Designing a nanobody against a phosphotransferase IIB protein

The target is the lactose/cellobiose-specific IIB component of a phosphotransferase system from an Erysipelotrichaceae bacterium. The binder is a 117-residue nanobody, numbered sequentially along its chain rather than by an antibody scheme.

Target sequence: MNILLICAAGMTTSILVNNMRKFADPSDKISAYPLVFLSEHIQDCDVILVGPQTSHMFKVIEDEAKALGKGVAMMDPTALAKVDGAVMYQQAKDLYESLPKL

Starting nanobody: QVQLVESGGGLVQPGGSLRLSCAASRSIAGVDYVGWYRQAPGKERESVASHERGGGAYYADSVKGRFTISRDNAKNTVYLQMNSLKPEDTAVYYCTTLWLRGLSPSWGQGTQVTVSS

Folding the sequences together gives this model.
Amino acid sequence: MNILLICAAGMTTSILVNNMRKFADPSDKISAYPLVFLSEHIQDCDVILVGPQTSHMFKVIEDEAKALGKGVAMMDPTALAKVDGAVMYQQAKDLYESLPKL
Amino acid sequence: QVQLVESGGGLVQPGGSLRLSCAASRSIAGVDYVGWYRQAPGKERESVASHERGGGAYYADSVKGRFTISRDNAKNTVYLQMNSLKPEDTAVYYCTTLWLRGLSPSWGQGTQVTVSS
């Protein structure tokens, strides 16, 4: 599965992404981009995790993502605070597995 | 599709100030995101300042306290006030806007800022 993290511009999420990759399948892709790049990356992802700095936009992001068949959720706040790649990856996996089949 | 045109760049001495303007071809009153990015030669484009509708402003650590993003919806213009300029601020500066509905980003062509004695 392809995981997209949407975070504020200039964020330091590289540690979190690297920690998530430790638990990822070799076929998984994990990337992080600022909100302005959402349109360029949304088609290539399966699930989107939204950072707390962008929480005020979450509903609009959710509406656009669901229209394209993508899973979307806010990042687990405990996993984010602990930079817990295992829990964050599992959140993305659970979201992916919850997507409706057509 | 909105067109964005940046202006106000130029040559300035270290410690100087510039105000960049970004004129939009139509109303930006409902825009979800406005931002300024820059690209120095041989480097990737980096975020400088941005504002999300309903949220606060973001600034890169390298410009915090020196740069201020603002906008005037009546003039359909986004601004970047740049104070205490340093040689490392030399770059092409790009304006961007995003409407989340329809996933519609727009980018300007850029304006050159050169900080040199």
């Amino acid at each position: 599965m392809n995981i997209l993290l949407i975070c504020a511009a200039g964020m330091t999420t590289s540690i979190l992404v690297n920690n998530m990759r430790k638990f990822a399948d070799p076929s998984d892709k994990i990337s992080a981009y600022p909100l302005v790049f959402l349109s360029e990356h949304i088609q290539d992802c399966d699930v989107i995790l939204v950072g707390p700095q962008t929480s005020h936009m979450f509903k609009v992001i959710e509406d656009e993502a669901k229209a394209l068949g993508k899973g979307v959720a806010m990042m687990d706040p405990t996993a984010l605070a602990k930079v817990d790649g295992a829990v964050m990856y599992q959140q993305a996996k659970d979201l992916y597995e919850s997507l409706p089949k057509l | 599709q909105v067109q964005l045109v940046e202006s106000g760049g130029g040559l300035v001495q270290p410690g100087g100030s510039l105000r960049l303007s970004c004129a939009a071809s139509r109303s930006i009153a409902g825009v979800d995101y406005v931002g300024w990015y820059r690209q120095a030669p041989g480097k990737e484009r980096e975020s400088v300042a941005s504002h999300e509708r309903g949220g606060g402003a973001y600034y890169a650590d390298s410009v915090k306290g020196r740069f201020t993003i603002s906008r005037d919806n009546a003039k359909n213009t986004v601004y970047l006030q740049m104070n205490s300029l340093k040689p490392e601020d030399t770059a092409v500066y790009y304006c961007t806007t995003l409407w989340l509905r329809g996933l519609s980003p727009s980018w300007g062509q850029g304006t050159q800022v050169t900080v040199s004695s």

The site spans loops and helices of the target. It includes a hydrophobic loop (L35, V36, F37) and a helical stretch where H56, M57, V60 and I61 lead into the acidic D63 and E64. The starting nanobody meets this surface mostly through CDR3, with further contacts from CDR1, CDR2 and the framework.

All structures and binding outcomes here are computed, not measured. Each mutant is made from and compared with the parent sequence, meaning the best design so far. Swaps are always in the nanobody.

1. What does L98D do in CDR3? Prediction: The modelled interface deteriorates sharply. L98 rests against target L35 and V36, whereas the mutant has no reliable binding pose. A charged carboxylate is probably costly to bury against these hydrocarbon side chains. The parent sequence stays.

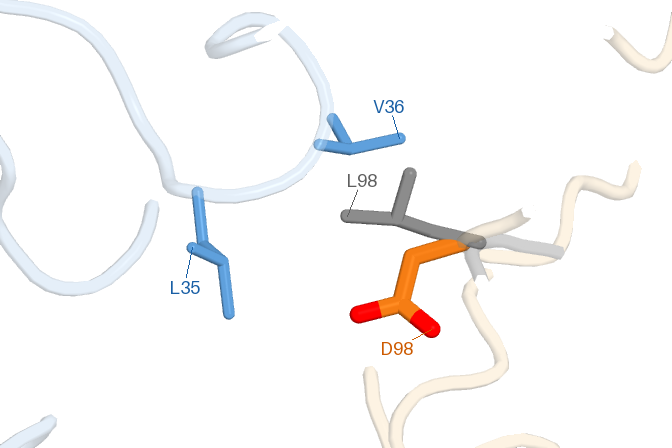
L98D overlaid on the parent's pose near L35 and V36, with the old side chain gray, the new one orange and target residues blue. Dashes in these pictures mark polar contacts in a single prediction; the text counts only contacts that most of the models share.

2. How does E52R/L98F, spanning CDR2 and CDR3, compare? Prediction: The pair is expected to hurt badly and is dropped. In the parent sequence, E52 touches and hydrogen-bonds to target H56, while L98 lies on target L35 and V36. The mutant cannot be placed with confidence. Either the charge reversal or the bulkier ring could be responsible.

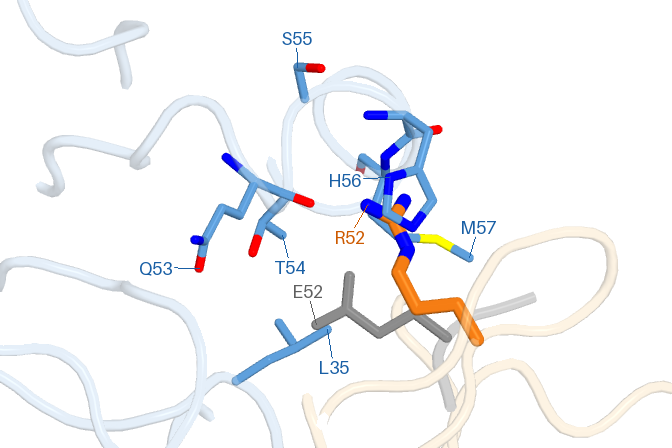
E52R overlaid on the parent's pose near target L35, Q53, H56 and M57.

3. What follows from Y58F/L100I, in CDR2 and CDR3? Prediction: This mutant is predicted to strengthen binding and becomes the parent sequence. Position 58 loses its hydroxyl and shifts its contact from target A9 to A8. I100 meets the same target residues as leucine did: L35, M57, V60 and I61. Both swaps suit nonpolar surroundings, but the similar contacts do not reveal which one helps.

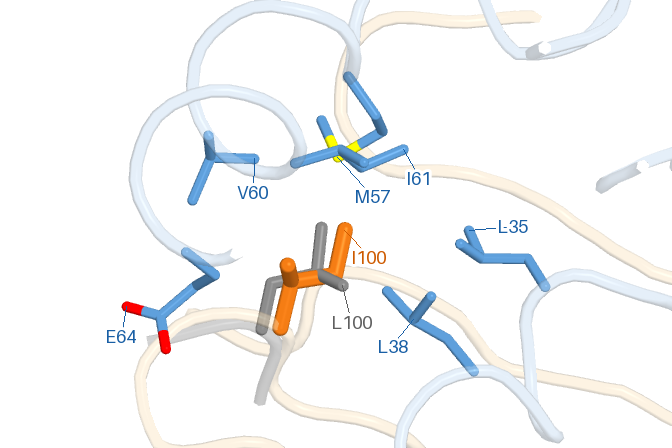
L100I among target L35, M57, V60 and I61.

4. Y33E/F58D/I100W alters all three CDRs; what is the effect? Prediction: Binding is predicted to weaken greatly, so the parent sequence stands. Y33 had covered target L35 and V36, F58 had touched target A8, and I100 had sat against the target's hydrophobic helix face. No dependable pose remains. Acids facing nonpolar surface and an oversized tryptophan are all plausible causes.

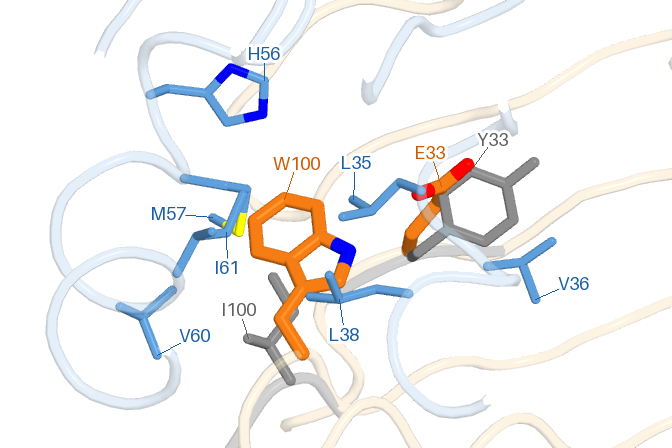
I100W and Y33E overlaid on the parent's pose near target L35, V36, M57, V60 and I61.

5. What happens with R53E/G54A in CDR2 plus L98N in CDR3? Prediction: The modelled interface deteriorates severely, and the swaps are discarded. R53 makes a backbone hydrogen bond to target H56 and leans on target M57, while G54 only grazes that histidine. The mutant's placement is uncertain. Asparagine seems a poor match for target L35 and V36, which L98 covers, but the CDR2 swaps may also contribute.

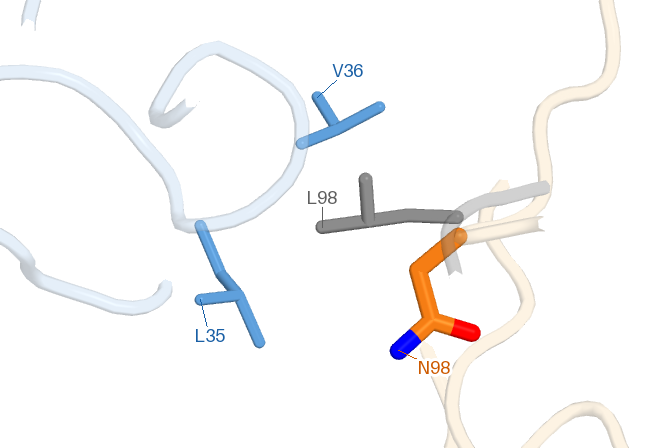
L98N overlaid on the parent's pose beside target L35 and V36.

6. How does the CDR3 pair I100V/P105H fare? Prediction: It is predicted to boost binding greatly and becomes the parent sequence. P105 simply touched target S39. H105 lies against target V36, F37 and E40, hydrogen-bonding to the V36 backbone and to E40. The shorter V100 keeps target V60 and I61 and trades L35 and M57 for L38. Elsewhere, nanobody E52, F58 and T96 lose their contacts with target T54, A8 and V36, respectively. The histidine's new bonds are the likeliest source of the gain, though neither swap is tested alone.

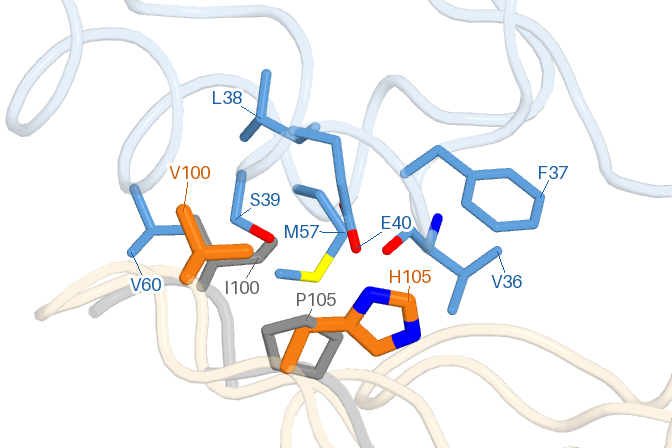
I100V and P105H with target V36, F37, E40 and V60.

7. What does G55L do on its own in CDR2? Prediction: The modelled interface is essentially unchanged, and the parent sequence stays. Leucine rests on target H56, which glycine hardly reached. Nanobody R53 gains a backbone hydrogen bond to that histidine, V100 exchanges target L38 for L35, and framework Y37 leaves target V36. These gains and losses may cancel.

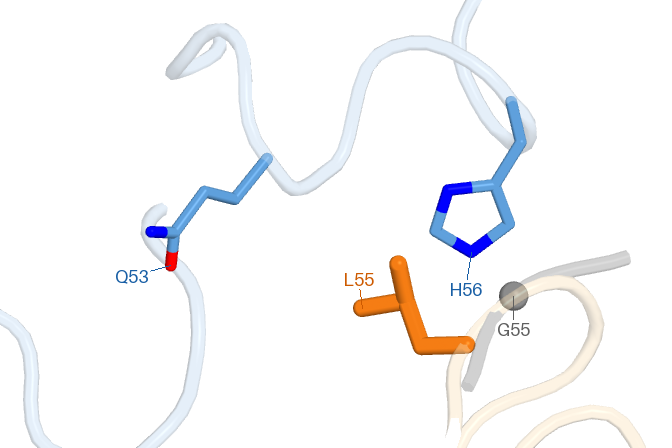
G55L beside target Q53 and H56.

8. And G55L/A57P/V100I, which pairs CDR2 swaps with one in CDR3? Prediction: The combination is expected to help and is carried forward. I100 adds target L35 and M57 to the L38, V60 and I61 that valine reached. L55 again meets target H56, and nanobody R53 bonds to that histidine through its backbone as E52 lets go. Position 57 has no stable contact before or after. Since G55L alone was neutral, fuller packing at 100 is a reasonable explanation, although proline could also help by stiffening CDR2.

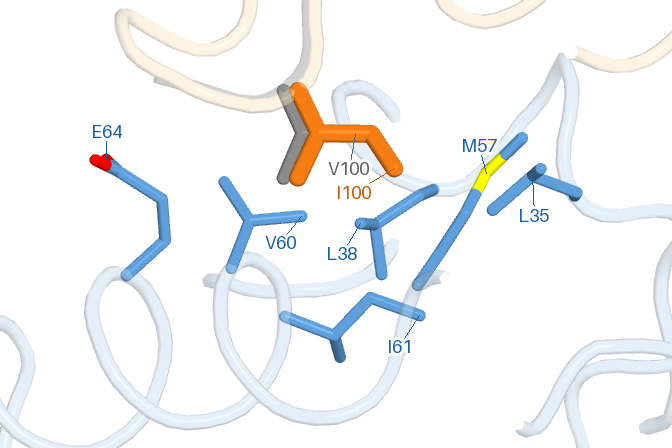
V100I among target L35, L38, M57, V60 and I61.

9. What comes of L55F/L103I, in CDR2 and CDR3? Prediction: The pair is predicted to diminish binding substantially and is not kept. F55 touches target H56 as leucine did. I103 retains target S39, I42 and E64 but misses L38, perhaps because it branches closer to the backbone. Nanobody E52 and H105 gain hydrogen bonds to target H56 and S39, while R53 loses its bond to H56 and F58 leaves target G10. These mixed changes do not single out a cause.

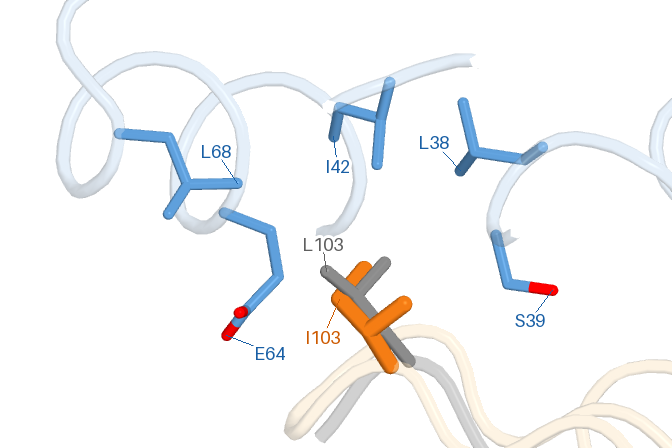
L103I near target L38, S39, I42 and E64.

10. What is the effect of L98I alone in CDR3? Prediction: A large weakening of binding is predicted, so leucine stays. I98 holds target V36 but no longer reaches L35. Nanobody E52 also loses target L35, and I100 loses target L38. Because the two isomers are similarly hydrophobic, the result suggests that shape matters at this position.

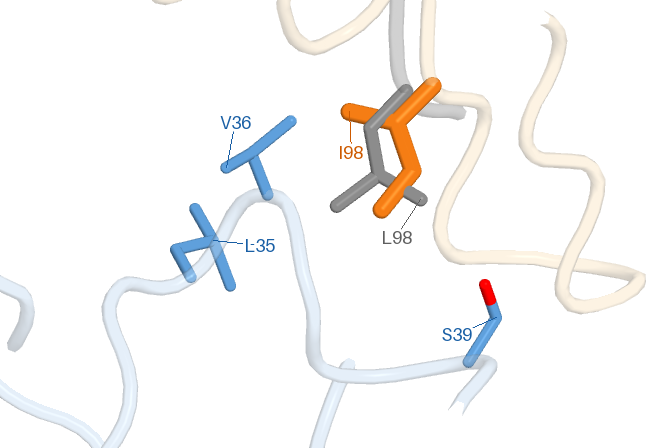
L98I beside target L35, V36 and S39.

11. How does T96R/I100T in CDR3 perform? Prediction: It is expected to hurt considerably, leaving the parent sequence in place. T96 just brushes target V36, whereas I100 contacts target L35, L38, M57, V60 and I61. The mutant yields no trustworthy pose. Threonine would bring a hydroxyl into that oily patch, and arginine may be too large for position 96.

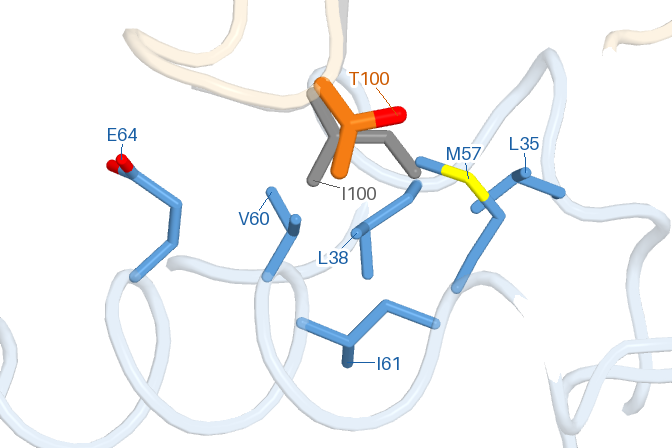
I100T with target L35, L38, M57, V60 and I61.

12. What about Y33N/F58V/L103A, with a swap in each CDR? Prediction: The modelled interface deteriorates markedly, and the mutant is set aside. In the parent sequence, Y33 covers target V36, F58 lies on target A9 and G10, and L103 spans target L38, S39, I42 and E64. With all three side chains smaller, no clear pose emerges, plausibly because too much packing is lost.

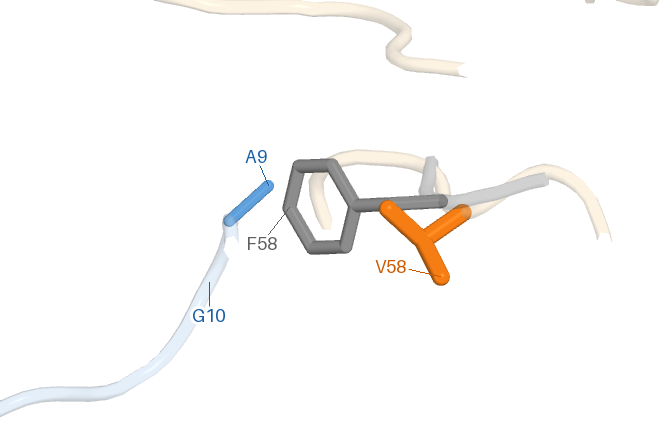
F58V overlaid on the parent's pose beside target A9 and G10.

13. What does E52I do in CDR2? Prediction: The modelled interface improves, and this mutant becomes the parent sequence. E52 had been touching target L35 and hydrogen-bonding to the target's A9 backbone. Isoleucine instead nestles against target A8, A9 and M57. Nanobody R53 picks up target M57, L55 reaches target Q53, and R101 forms a salt bridge with target E64, although F58 leaves target G10. Replacing a charge in largely nonpolar surroundings appears to be worth more than the lost hydrogen bond.

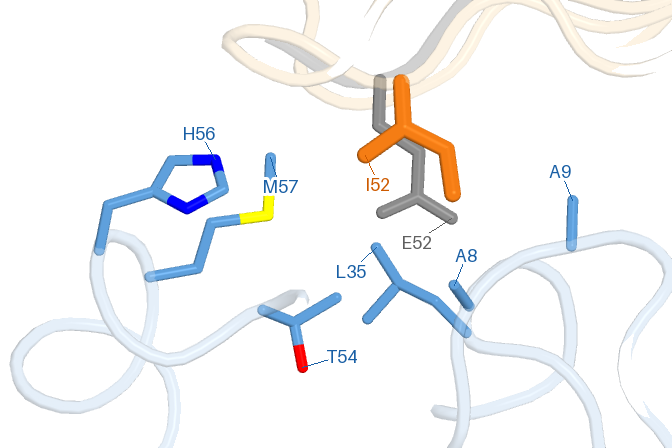
E52I near target A8, A9, L35 and M57.

14. How does Y33S in CDR1 compare? Prediction: This swap is predicted to weaken binding greatly and is dropped. Serine scarcely reaches target V36, which the tyrosine covered. Framework Y37 gains contact with that valine, but nanobody I52 loses target A9. A small hydroxyl side chain apparently cannot stand in for the broad ring.

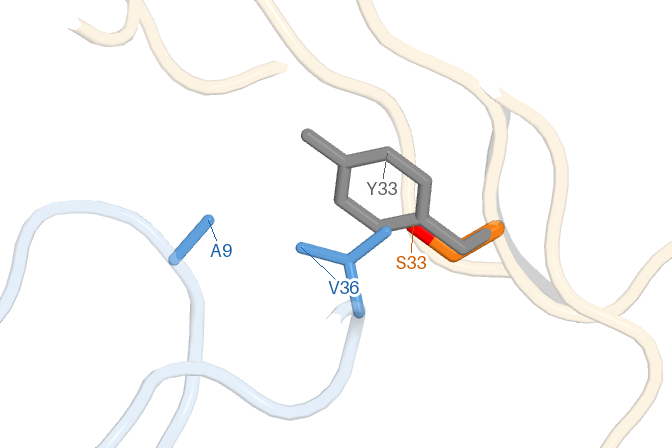
Y33S beside target A9 and V36.

15. What is the result of R101F in CDR3? Prediction: Binding is predicted to diminish sharply, so arginine stays. R101 lies against target V60 and D63 and forms salt bridges with target D63 and E64. The mutant has no convincing pose. Phenylalanine cannot pair with these acids, which probably explains the loss.

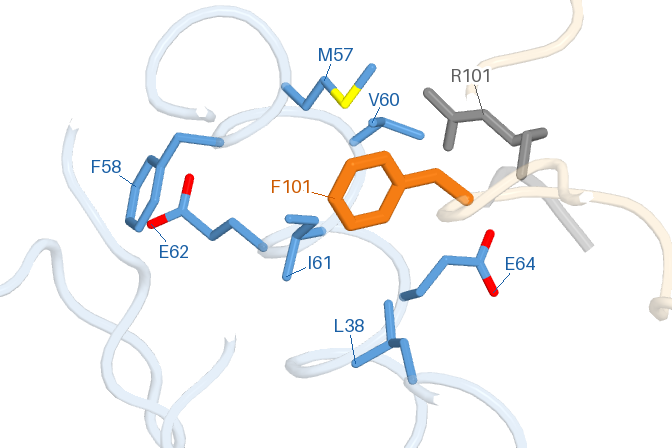
R101F overlaid on the parent's pose near target V60, I61, E62 and E64.

16. What happens with Y33K in CDR1? Prediction: Lysine is expected to hurt severely and is not adopted. Y33's contact with target V36 gives way to a complex that cannot be modelled with confidence. Lysine has length, but its flexible, charged side chain is probably a poor substitute for a flat ring on valine.

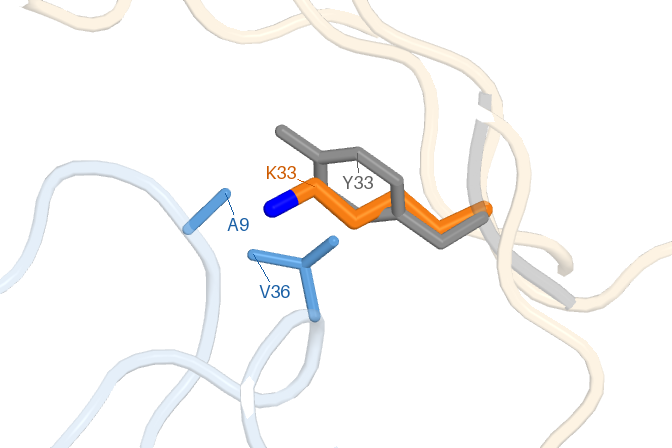
Y33K overlaid on the parent's pose near target A9 and V36.

17. How does G102P in CDR3 fare? Prediction: The modelled interface deteriorates greatly, and glycine stays. G102 makes a backbone hydrogen bond to target E64, whereas proline, which has no amide hydrogen to donate, barely meets it. Nanobody R101 loses its salt bridge to the same glutamate, and R53 and L55 leave target M57 and Q53. Proline may both remove an anchor and distort the loop.

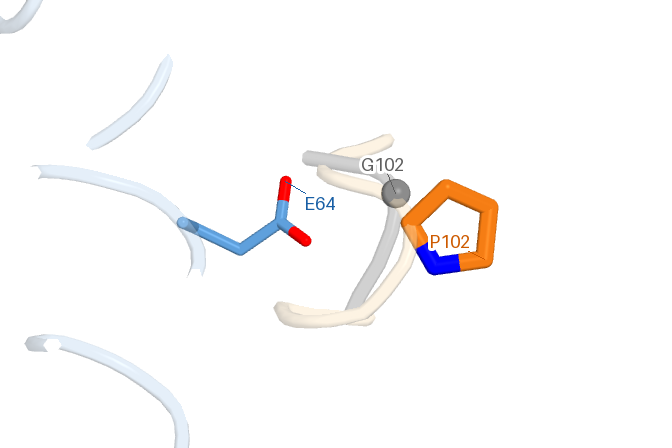
G102P beside target E64.

18. What follows from D32L/Y33L in CDR1 together with L55N in CDR2? Prediction: The mutant is predicted to weaken binding substantially, and the parent sequence holds. D32 had touched target M57, Y33 target V36, and L55 target Q53 and H56. No reliable arrangement is found for the mutant. Losing the ring at 33 fits the earlier results, but the other swaps may share the blame.

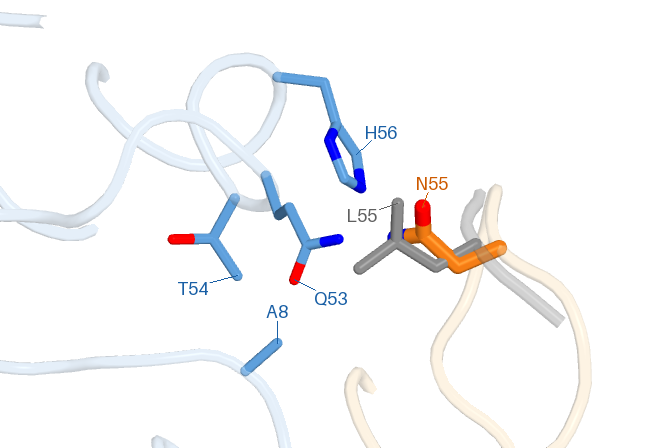
L55N overlaid on the parent's pose near target Q53, T54 and H56.

19. What does I52R/L98F do across CDR2 and CDR3? Prediction: The pair is expected to hurt and is not carried forward. R52 only skims target Q53 and M57, giving up isoleucine's packing on A8, A9 and M57. F98 keeps target L35 and V36 and adds L38. Nanobody R53, L55 and F58 lose target M57, Q53 and A9, respectively. The loosened CDR2 points to arginine, though phenylalanine's effect is not isolated.

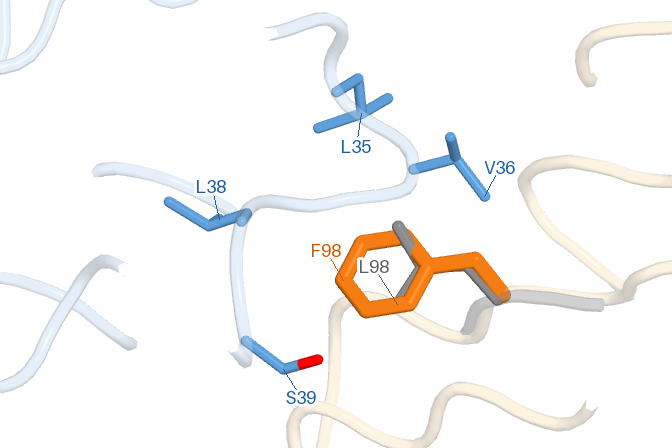
L98F near target L35, V36, L38 and S39.

The best design overall is mutant 13, which carries E52I/G55L/A57P/Y58F/L100I/P105H relative to the start. Its interface is modelled with confidence, and it is predicted to bind far more strongly than the starting nanobody.

Final nanobody: QVQLVESGGGLVQPGGSLRLSCAASRSIAGVDYVGWYRQAPGKERESVASHIRGLGPFYADSVKGRFTISRDNAKNTVYLQMNSLKPEDTAVYYCTTLWIRGLSHSWGQGTQVTVSS

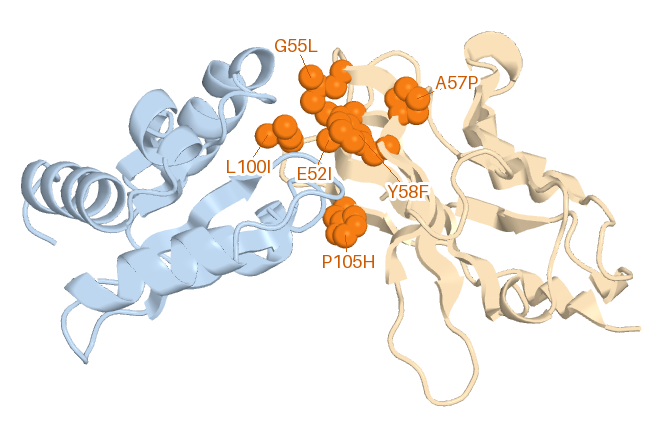
The whole final complex, with the target pale blue, the nanobody pale orange and side chains that differ from the start as orange spheres.

For this target, the predictions favor a closely fitted hydrophobic core. Nanobody L98 covers target L35 and V36, Y33 lays its ring on target V36, and framework Y37 and W107 meet target F37. Position 100 suits a medium aliphatic side chain, preferably isoleucine, against target L35, M57, V60 and I61. In CDR2, isoleucine at 52 is favored over glutamate beside target A8, A9 and M57. L103 and F58 add packing, although their roles are never tested singly.

Around that core, the predictions favor polar groups with specific partners: arginine at 101 for target D63 and E64, glycine at 102 for a backbone bond to target E64, and probably histidine at 105 for target E40 and the V36 backbone. They argue against small or charged side chains at 33, charge or even a change of branching at 98, loss of the positive charge at 101, and proline at 102.